Scientist: The binder covers a surface of helices rich in lysine and arginine, with neighbouring strands and several hydrophobic patches. It belongs to our target, a type II toxin-antitoxin system RelE/ParE family toxin from Gammaproteobacteria.

The target sequence is: MQSNPVRVSFFRLDSGREPVREWLKSLRKEQRKAIGEDIKTLQFGWPVGMPLVRKLADDLCELRSDIPNGIARTFVTILDDQIVLLHGFVKKTMKIPPKELAVAKRRLARLRS

The starting minibinder, 75 residues long, is: DEEVFDVLHEILSAATRMAREGYTFEETVRFIFGRYWDFIKENVDNPELFLELLRFAYDIMASGDESYIERFLDQ

Computed backbone of the complex, before any changes:
Amino acid sequence: MQSNPVRVSFFRLDSGREPVREWLKSLRKEQRKAIGEDIKTLQFGWPVGMPLVRKLADDLCELRSDIPNGIARTFVTILDDQIVLLHGFVKKTMKIPPKELAVAKRRLARLRS
Amino acid sequence: DEEVFDVLHEILSAATRMAREGYTFEETVRFIFGRYWDFIKENVDNPELFLELLRFAYDIMASGDESYIERFLDQ
Repeated sequence: MQSNPVRVSFFRLDSGREPVREWLKSLRKEQRKAIGEDIKTLQFGWPVGMPLVRKLADDLCELRSDIPNGIARTFVTILDDQIVLLHGFVKKTMKIPPKELAVAKRRLARLRS
Repeated sequence: DEEVFDVLHEILSAATRMAREGYTFEETVRFIFGRYWDFIKENVDNPELFLELLRFAYDIMASGDESYIERFLDQ
């Protein structure tokens, strides 16, 4: 096992706001607990690969969490040997709305620039 | 492959659910490899590494660290 777990951080807008942190705080306690358990597994098991995260594009992955009353999807990327949480939302269906994917891709592009 | 990913995710979810429900890791592995062995043999390149992932995910869920997310949000 790694002696130093990979750092997990929140994407930060130019304004200083961190949308994923705000999103997680807005959820019910049991919902964010379930997502948090998956984030912890990702942090301490990176690079666990396919079963915990799904690769969507170069450097863009999706973490799926089964939560009370829905499915949470958290988009992540690797930057300088850390995991950055780009965007998150809750949906009851398996399909990713194009709007949510576009947000994640836009934030990833800003990190690369 | 999407179908392979979906089954691998199902397996991981089953392991963490069994941890939450109080099954031992041995019981969890027996169930998973009993039910999914043909799939794992055909689709998982490194079954030993996959088992280590299952152990790791199981241990996190079994630990009952209910404060992790709150500490993470406070960083």

Colleague: All structures and binding effects here are computed, not measured. Each variant is made from the best design so far, the template, and compared with it.

Scientist: What does the binder mutation D6K do in helix 1?

Colleague: D6 forms salt bridges with target R54 and R64. Reversing its charge is predicted to weaken binding. The variant cannot be placed reliably, but a lysine would probably be repelled by those arginines.

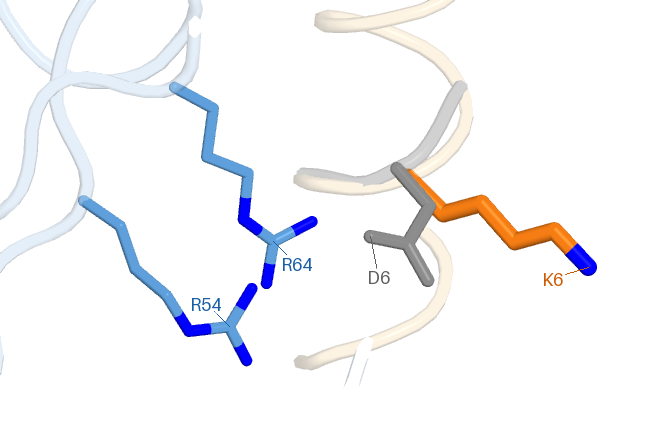
D6K is overlaid on the template's pose near target R54 and R64, with the old side chain gray, the new one orange and target residues blue. Only one of the repeated predictions is pictured each time, with dashes for its possible hydrogen bonds; the text counts only contacts that most of the models share.

Scientist: How about S63D, I69W and E70D together?

Colleague: S63, in helix 3, grazes target K40. In helix 4, I69 rests against target R32 and G36, and E70 pairs with R32. The modelled interaction gets weaker, and the new arrangement is uncertain. Tryptophan may be too bulky, or aspartate too short, but their effects cannot be separated.

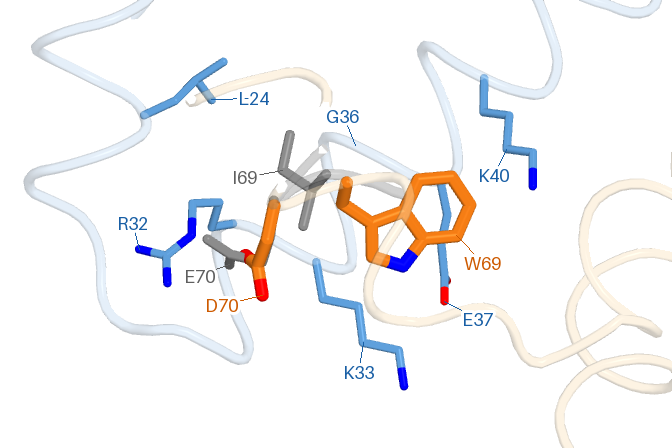
I69W and E70D are shown with target R32, K33 and G36.

Scientist: And I69L alone?

Colleague: This swaps the isoleucine lying against target R32 and G36 for its isomer. Predicted binding is much weaker, with no dependable structure to inspect. Both residues are hydrophobic and equal in size, so the position of the branch probably matters.

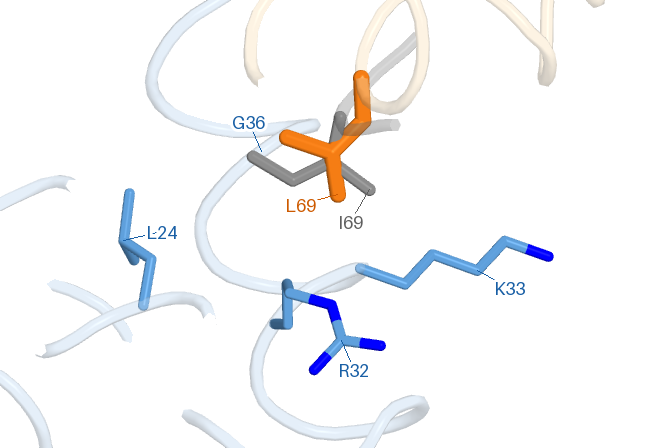
I69L appears beside target L24, R32, K33 and G36.

Scientist: What happens with F5R and Y68F?

Colleague: F5, in helix 1, lies against target V53 and R54. Y68, in helix 4, covers target G36 and K40 and hydrogen bonds to Q43. The pair is predicted to be very harmful. The new contacts are unclear, though arginine may be repelled by target R54, and phenylalanine lacks tyrosine's hydrogen-bonding hydroxyl.

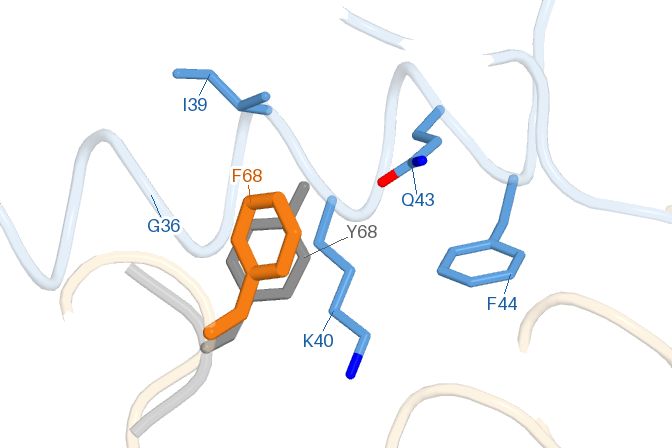
Y68F is shown with target G36, K40 and Q43.

Scientist: What about I60L with Y68H?

Colleague: I60, in helix 3, contacts target K40 and T41, beside the patch around Q43 that the binder's Y68 occupies. These mutations are predicted to impair binding greatly, and no trustworthy pose emerges. Leucine's branching or histidine's shorter reach could be responsible.

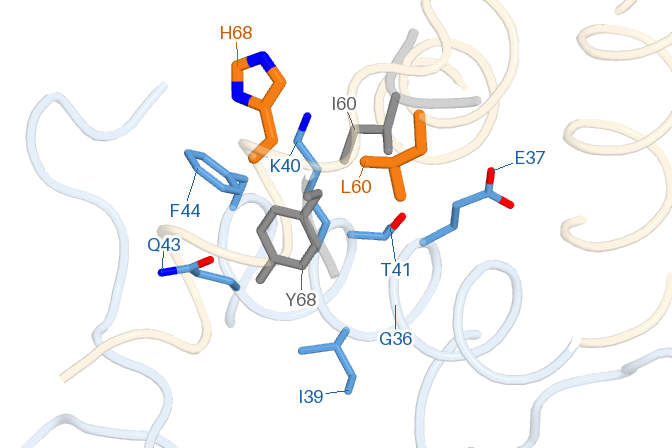
Y68H and I60L are overlaid on the template's pose near target K40, T41 and Q43.

Scientist: Suppose F5Y, F72G and Q75R are combined?

Colleague: F5 meets target V53 and R54, while F72, in helix 4, sits among target V8, F10, I39 and L85. The terminal Q75 hydrogen bonds through its backbone to target R21. The modelled interaction gets much weaker, leaving the binder's placement unresolved. Glycine is a plausible cause, since it removes a hydrophobic side chain and tends to destabilize helices, but it is not tested alone.

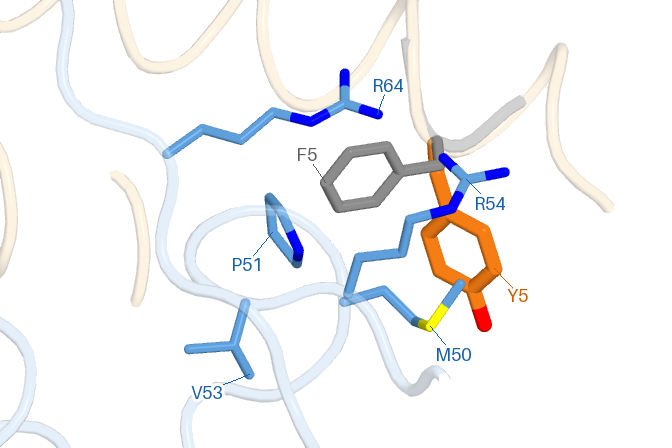
F5Y is overlaid on the template's pose near target V53, R54 and R64.

Scientist: And F72L by itself?

Colleague: It replaces that same ring among target V8, F10, I39 and L85. This is predicted to strengthen binding, and the variant becomes the template. Leucine keeps all those partners except L85. The binder's L73 now reaches target F10 and its Q75 bonds to the backbone of target V8, although its L53 leaves target V48. A smaller hydrophobic residue may let the end of helix 4 settle more closely.

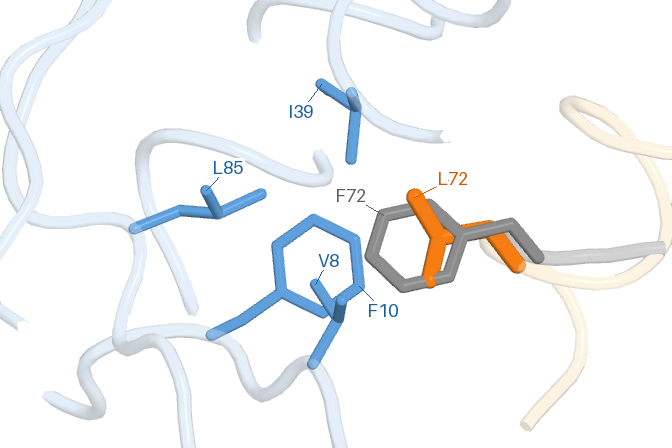
F72L is shown among target V8, F10, I39 and L85.

Scientist: What do L49A and F56I do in helix 3?

Colleague: L49 only brushes target W46, whereas F56 lies over target T41, F44 and G45. Predicted binding is much stronger, so both mutations enter the template. A49 skims target V48, and I56 keeps T41 and F44. The binder's L53 shifts from target P51 to V48, its L12 also leaves P51, and its D6 loses target R54. Smaller side chains may seat the helix better, but the contacts do not explain so large a gain or assign it to either mutation.

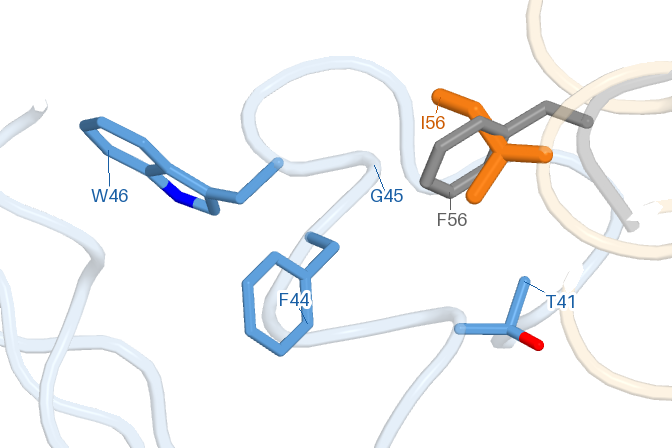
F56I appears with target T41, F44, G45 and W46.

Scientist: How does H9Y fare in helix 1?

Colleague: H9 leans on target R64 and hydrogen bonds to its backbone. Predicted binding is about the same, so the template keeps histidine. Tyrosine makes both interactions too, which probably explains the tolerance. Nearby, the binder's D6 switches from target R64 to R54.

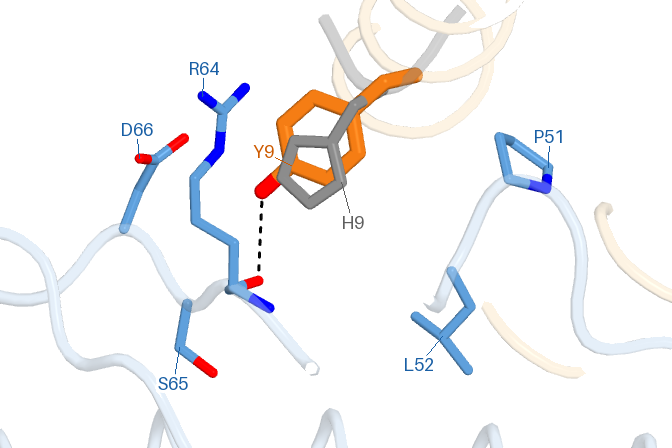
H9Y is shown beside target R64, S65 and D66.

Scientist: What about L12A, L72F and Q75S?

Colleague: L12, in helix 1, touches target L52, L72 meets target V8, F10 and I39, and Q75's backbone bonds to target R21. The combination is predicted to weaken binding sharply. Serine preserves the backbone bond, but alanine hardly reaches L52, and phenylalanine trades I39 for L85. Lost packing at position 12 may add to the cost of restoring the ring at 72.

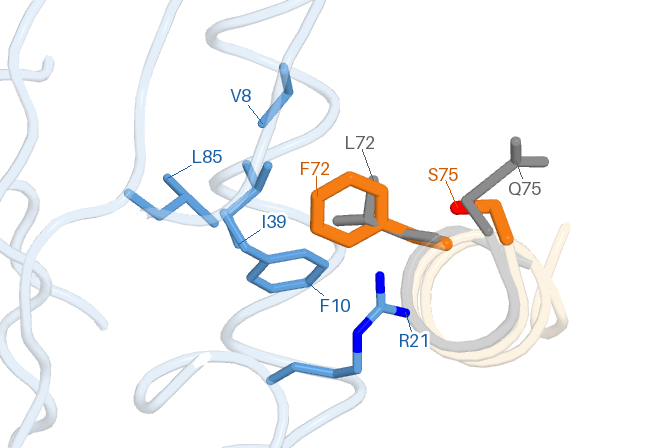
L72F and Q75S appear with target V8, F10, R21, I39 and L85.

Scientist: And L8D, L53Q and M61G?

Colleague: L8, in helix 1, contacts target P51. In helix 3, L53 and M61 rest on target V48 and E37, respectively. Together the mutations are predicted to be very harmful. D8 stays against P51 and Q53 adds a hydrogen bond to the backbone of V48, but G61 has no lasting contact, and the binder's F5 and F50 leave P51. Polar groups probably suit this hydrophobic patch poorly, and glycine may loosen the helix.

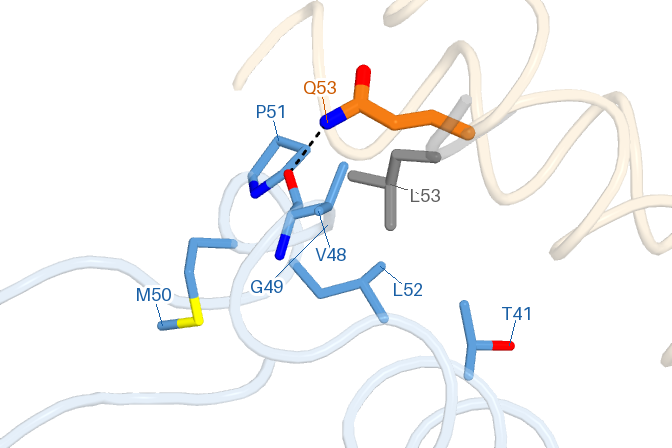
L53Q is shown with target V48, G49 and P51.

Scientist: What if D6N accompanies L72F?

Colleague: In this template, D6 pairs with target R64, and L72 contacts target V8, F10 and I39. The modelled interaction gets weaker. Asparagine turns the salt bridge into a hydrogen bond, and phenylalanine again exchanges I39 for L85. Losing the charge may hurt, though reversing F72L could account for the result by itself.

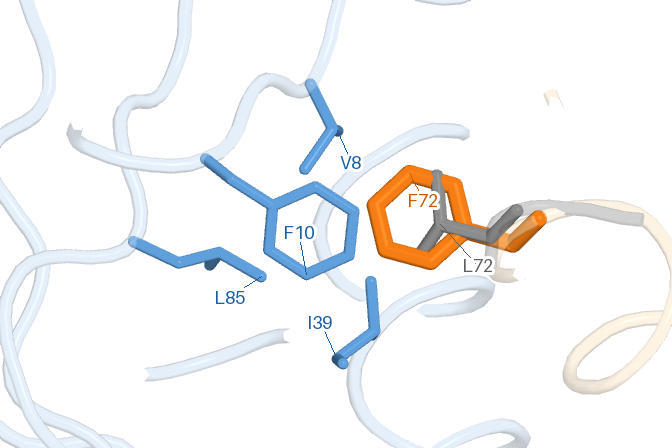
L72F appears among target V8, F10, I39 and L85.

Scientist: How do L12F, R20K and M61A compare?

Colleague: L12 touches target L52, R20 in helix 1 has no consistent partner on the target, and M61 lies against target E37. This set is predicted to improve binding and is carried into the template. F12 keeps L52, while K20 forms a salt bridge with E37, which A61 only grazes. The binder's H9 also gains a hydrogen bond to target D66. Alanine may make room for lysine, and the ring may cover L52 better, but no mutation earns the credit alone.

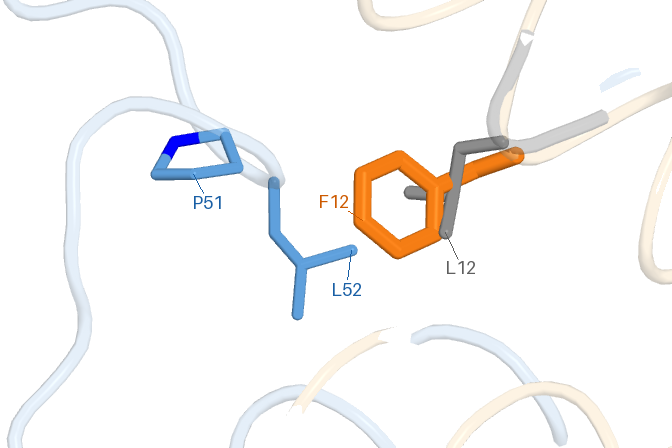
L12F is shown beside target P51 and L52.

Scientist: What happens with F5Y and P47L?

Colleague: F5 now contacts target V53, R54 and R64, while P47, in helix 3, makes no persistent contact. The pair is predicted to be harmless, without a clear gain, and the template stays. Tyrosine keeps the same partners and L47 finds none. Either aromatic ring seems acceptable, suggesting that F5Y is not the main problem in the earlier variant containing F72G.

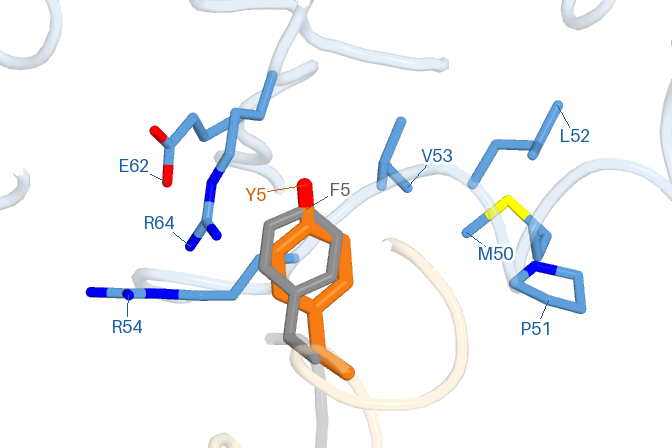
F5Y appears with target V53, R54 and R64.

Scientist: And Y68S alone?

Colleague: Y68 spans target G36, I39 and K40 and hydrogen bonds to Q43. Serine is predicted to impair binding. Only the K40 contact survives, so the ring probably serves both to cover the target helix and to carry a hydroxyl as far as Q43.

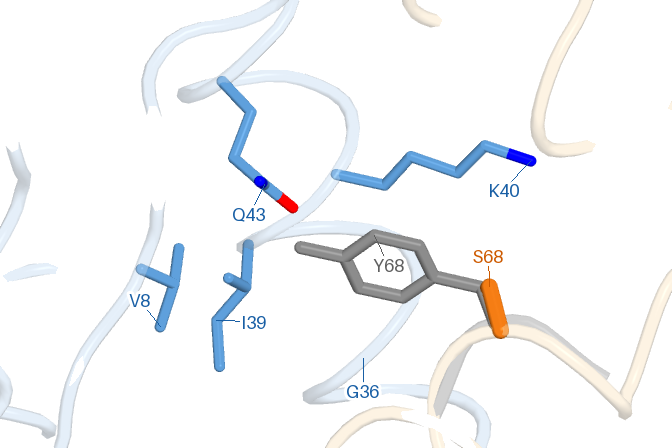
Y68S is shown with target G36, I39, K40 and Q43.

Scientist: What do F50M, E66K and L72V do?

Colleague: F50, in helix 3, rests on target P51. E66, in helix 4, forms a salt bridge with target K29 and touches K33. L72 meets target V8 and F10, with a backbone bond to R21. Predicted binding is far weaker. M50 loses its hold, K66 merely brushes target K40, and V72 retains only F10. The binder's Y68 also slips off target G36 and K40. Charge repulsion and reduced packing may together displace helix 4.

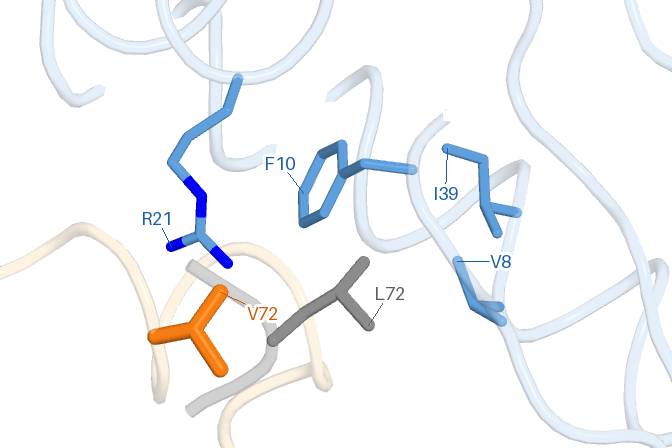
L72V appears beside target V8, F10, R21 and I39.

Scientist: How about A61Q with L73D?

Colleague: A61 lightly touches target E37. L73, in helix 4, nestles against target F10, R21, L24 and K25, and its backbone bonds to R21. The pair is predicted to be harmful. Q61 still hardly meets E37, and the binder's K20 loses its salt bridge there. D73 gains a salt bridge to R21 but gives up leucine's contacts, probably a poor exchange.

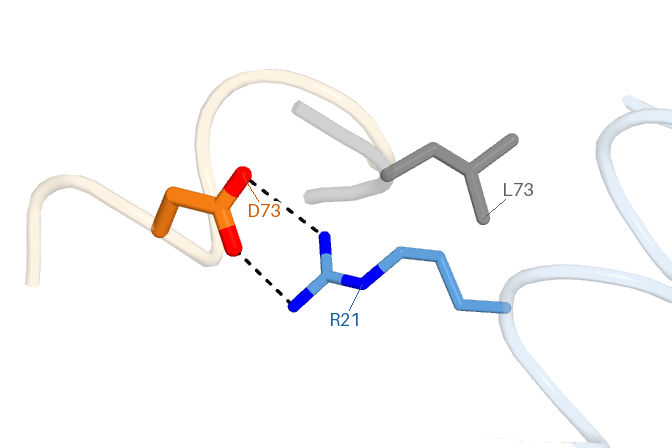
L73D is shown near target R21, with the template overlaid on the variant's pose.

Scientist: And F5L with I60Q?

Colleague: F5 covers target V53, R54 and R64, and I60 sits against target E37, K40 and T41. The modelled interaction gets much weaker. L5 keeps only R54, and Q60 keeps only K40, adding a hydrogen bond to it. Reduced packing at either site, or both, likely outweighs that bond.

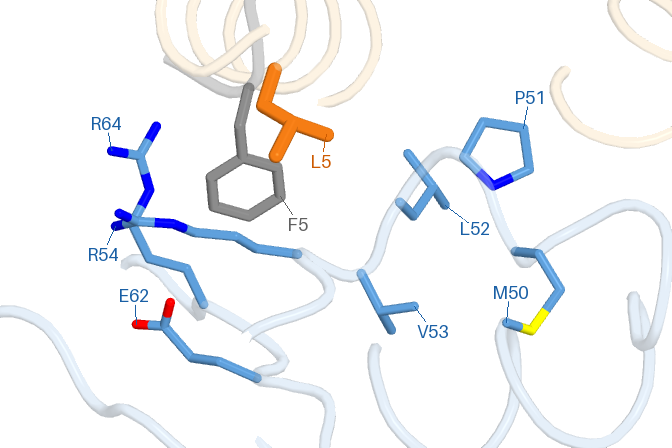
F5L appears with target V53, R54 and R64.

Scientist: What does S13N do?

Colleague: S13, in helix 1, hydrogen bonds to target D66. Predicted binding is essentially unchanged, and the template keeps serine. Asparagine bonds to D66 as well, so either small polar side chain seems to serve.

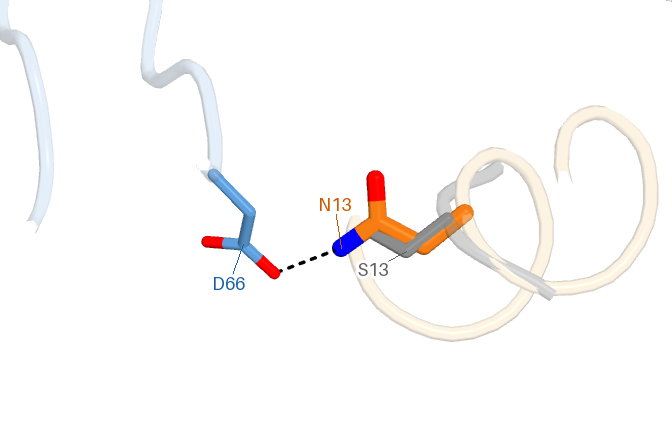
S13N is shown beside target D66.

Scientist: Which design is best overall?

Colleague: The template carrying L12F, R20K, L49A, F56I, M61A and F72L, whose predicted binding is much stronger than that of the start.

Its sequence is: DEEVFDVLHEIFSAATRMAKEGYTFEETVRFIFGRYWDFIKENVDNPEAFLELLRIAYDIAASGDESYIERLLDQ

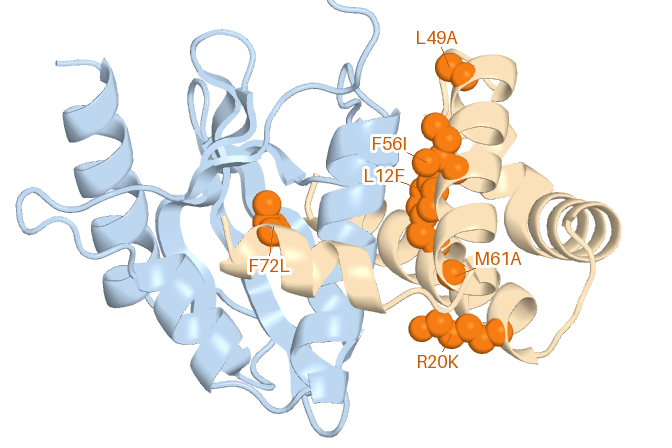
The whole final complex shows the target in pale blue and the binder in pale orange, with side chains that differ from the start as orange spheres.

Scientist: So what does this target want from a binder?

Colleague: The predictions favor closely fitted hydrophobic residues bordered by complementary charges. In binder helix 4, single mutations support tyrosine at 68, isoleucine at 69 and leucine at 72. Combined mutations suggest keeping leucine at 73, isoleucines at 56 and 60, small residues at 49 and 61, an aromatic ring at 5, and hydrophobic side chains at 8, 12, 50 and 53 around target P51 and L52.

At the edges, they favor aspartate at 6 facing target R64 and, less directly, glutamates at 66 and 70 facing target K29 and R32, with lysine at 20 facing target E37. Binder positions 9 and 13 tolerate replacements that preserve hydrogen bonding. The changes to avoid are positive charges facing the target's basic patches, glycine in the interface helices, and trading broad hydrophobic contact for an isolated polar bond.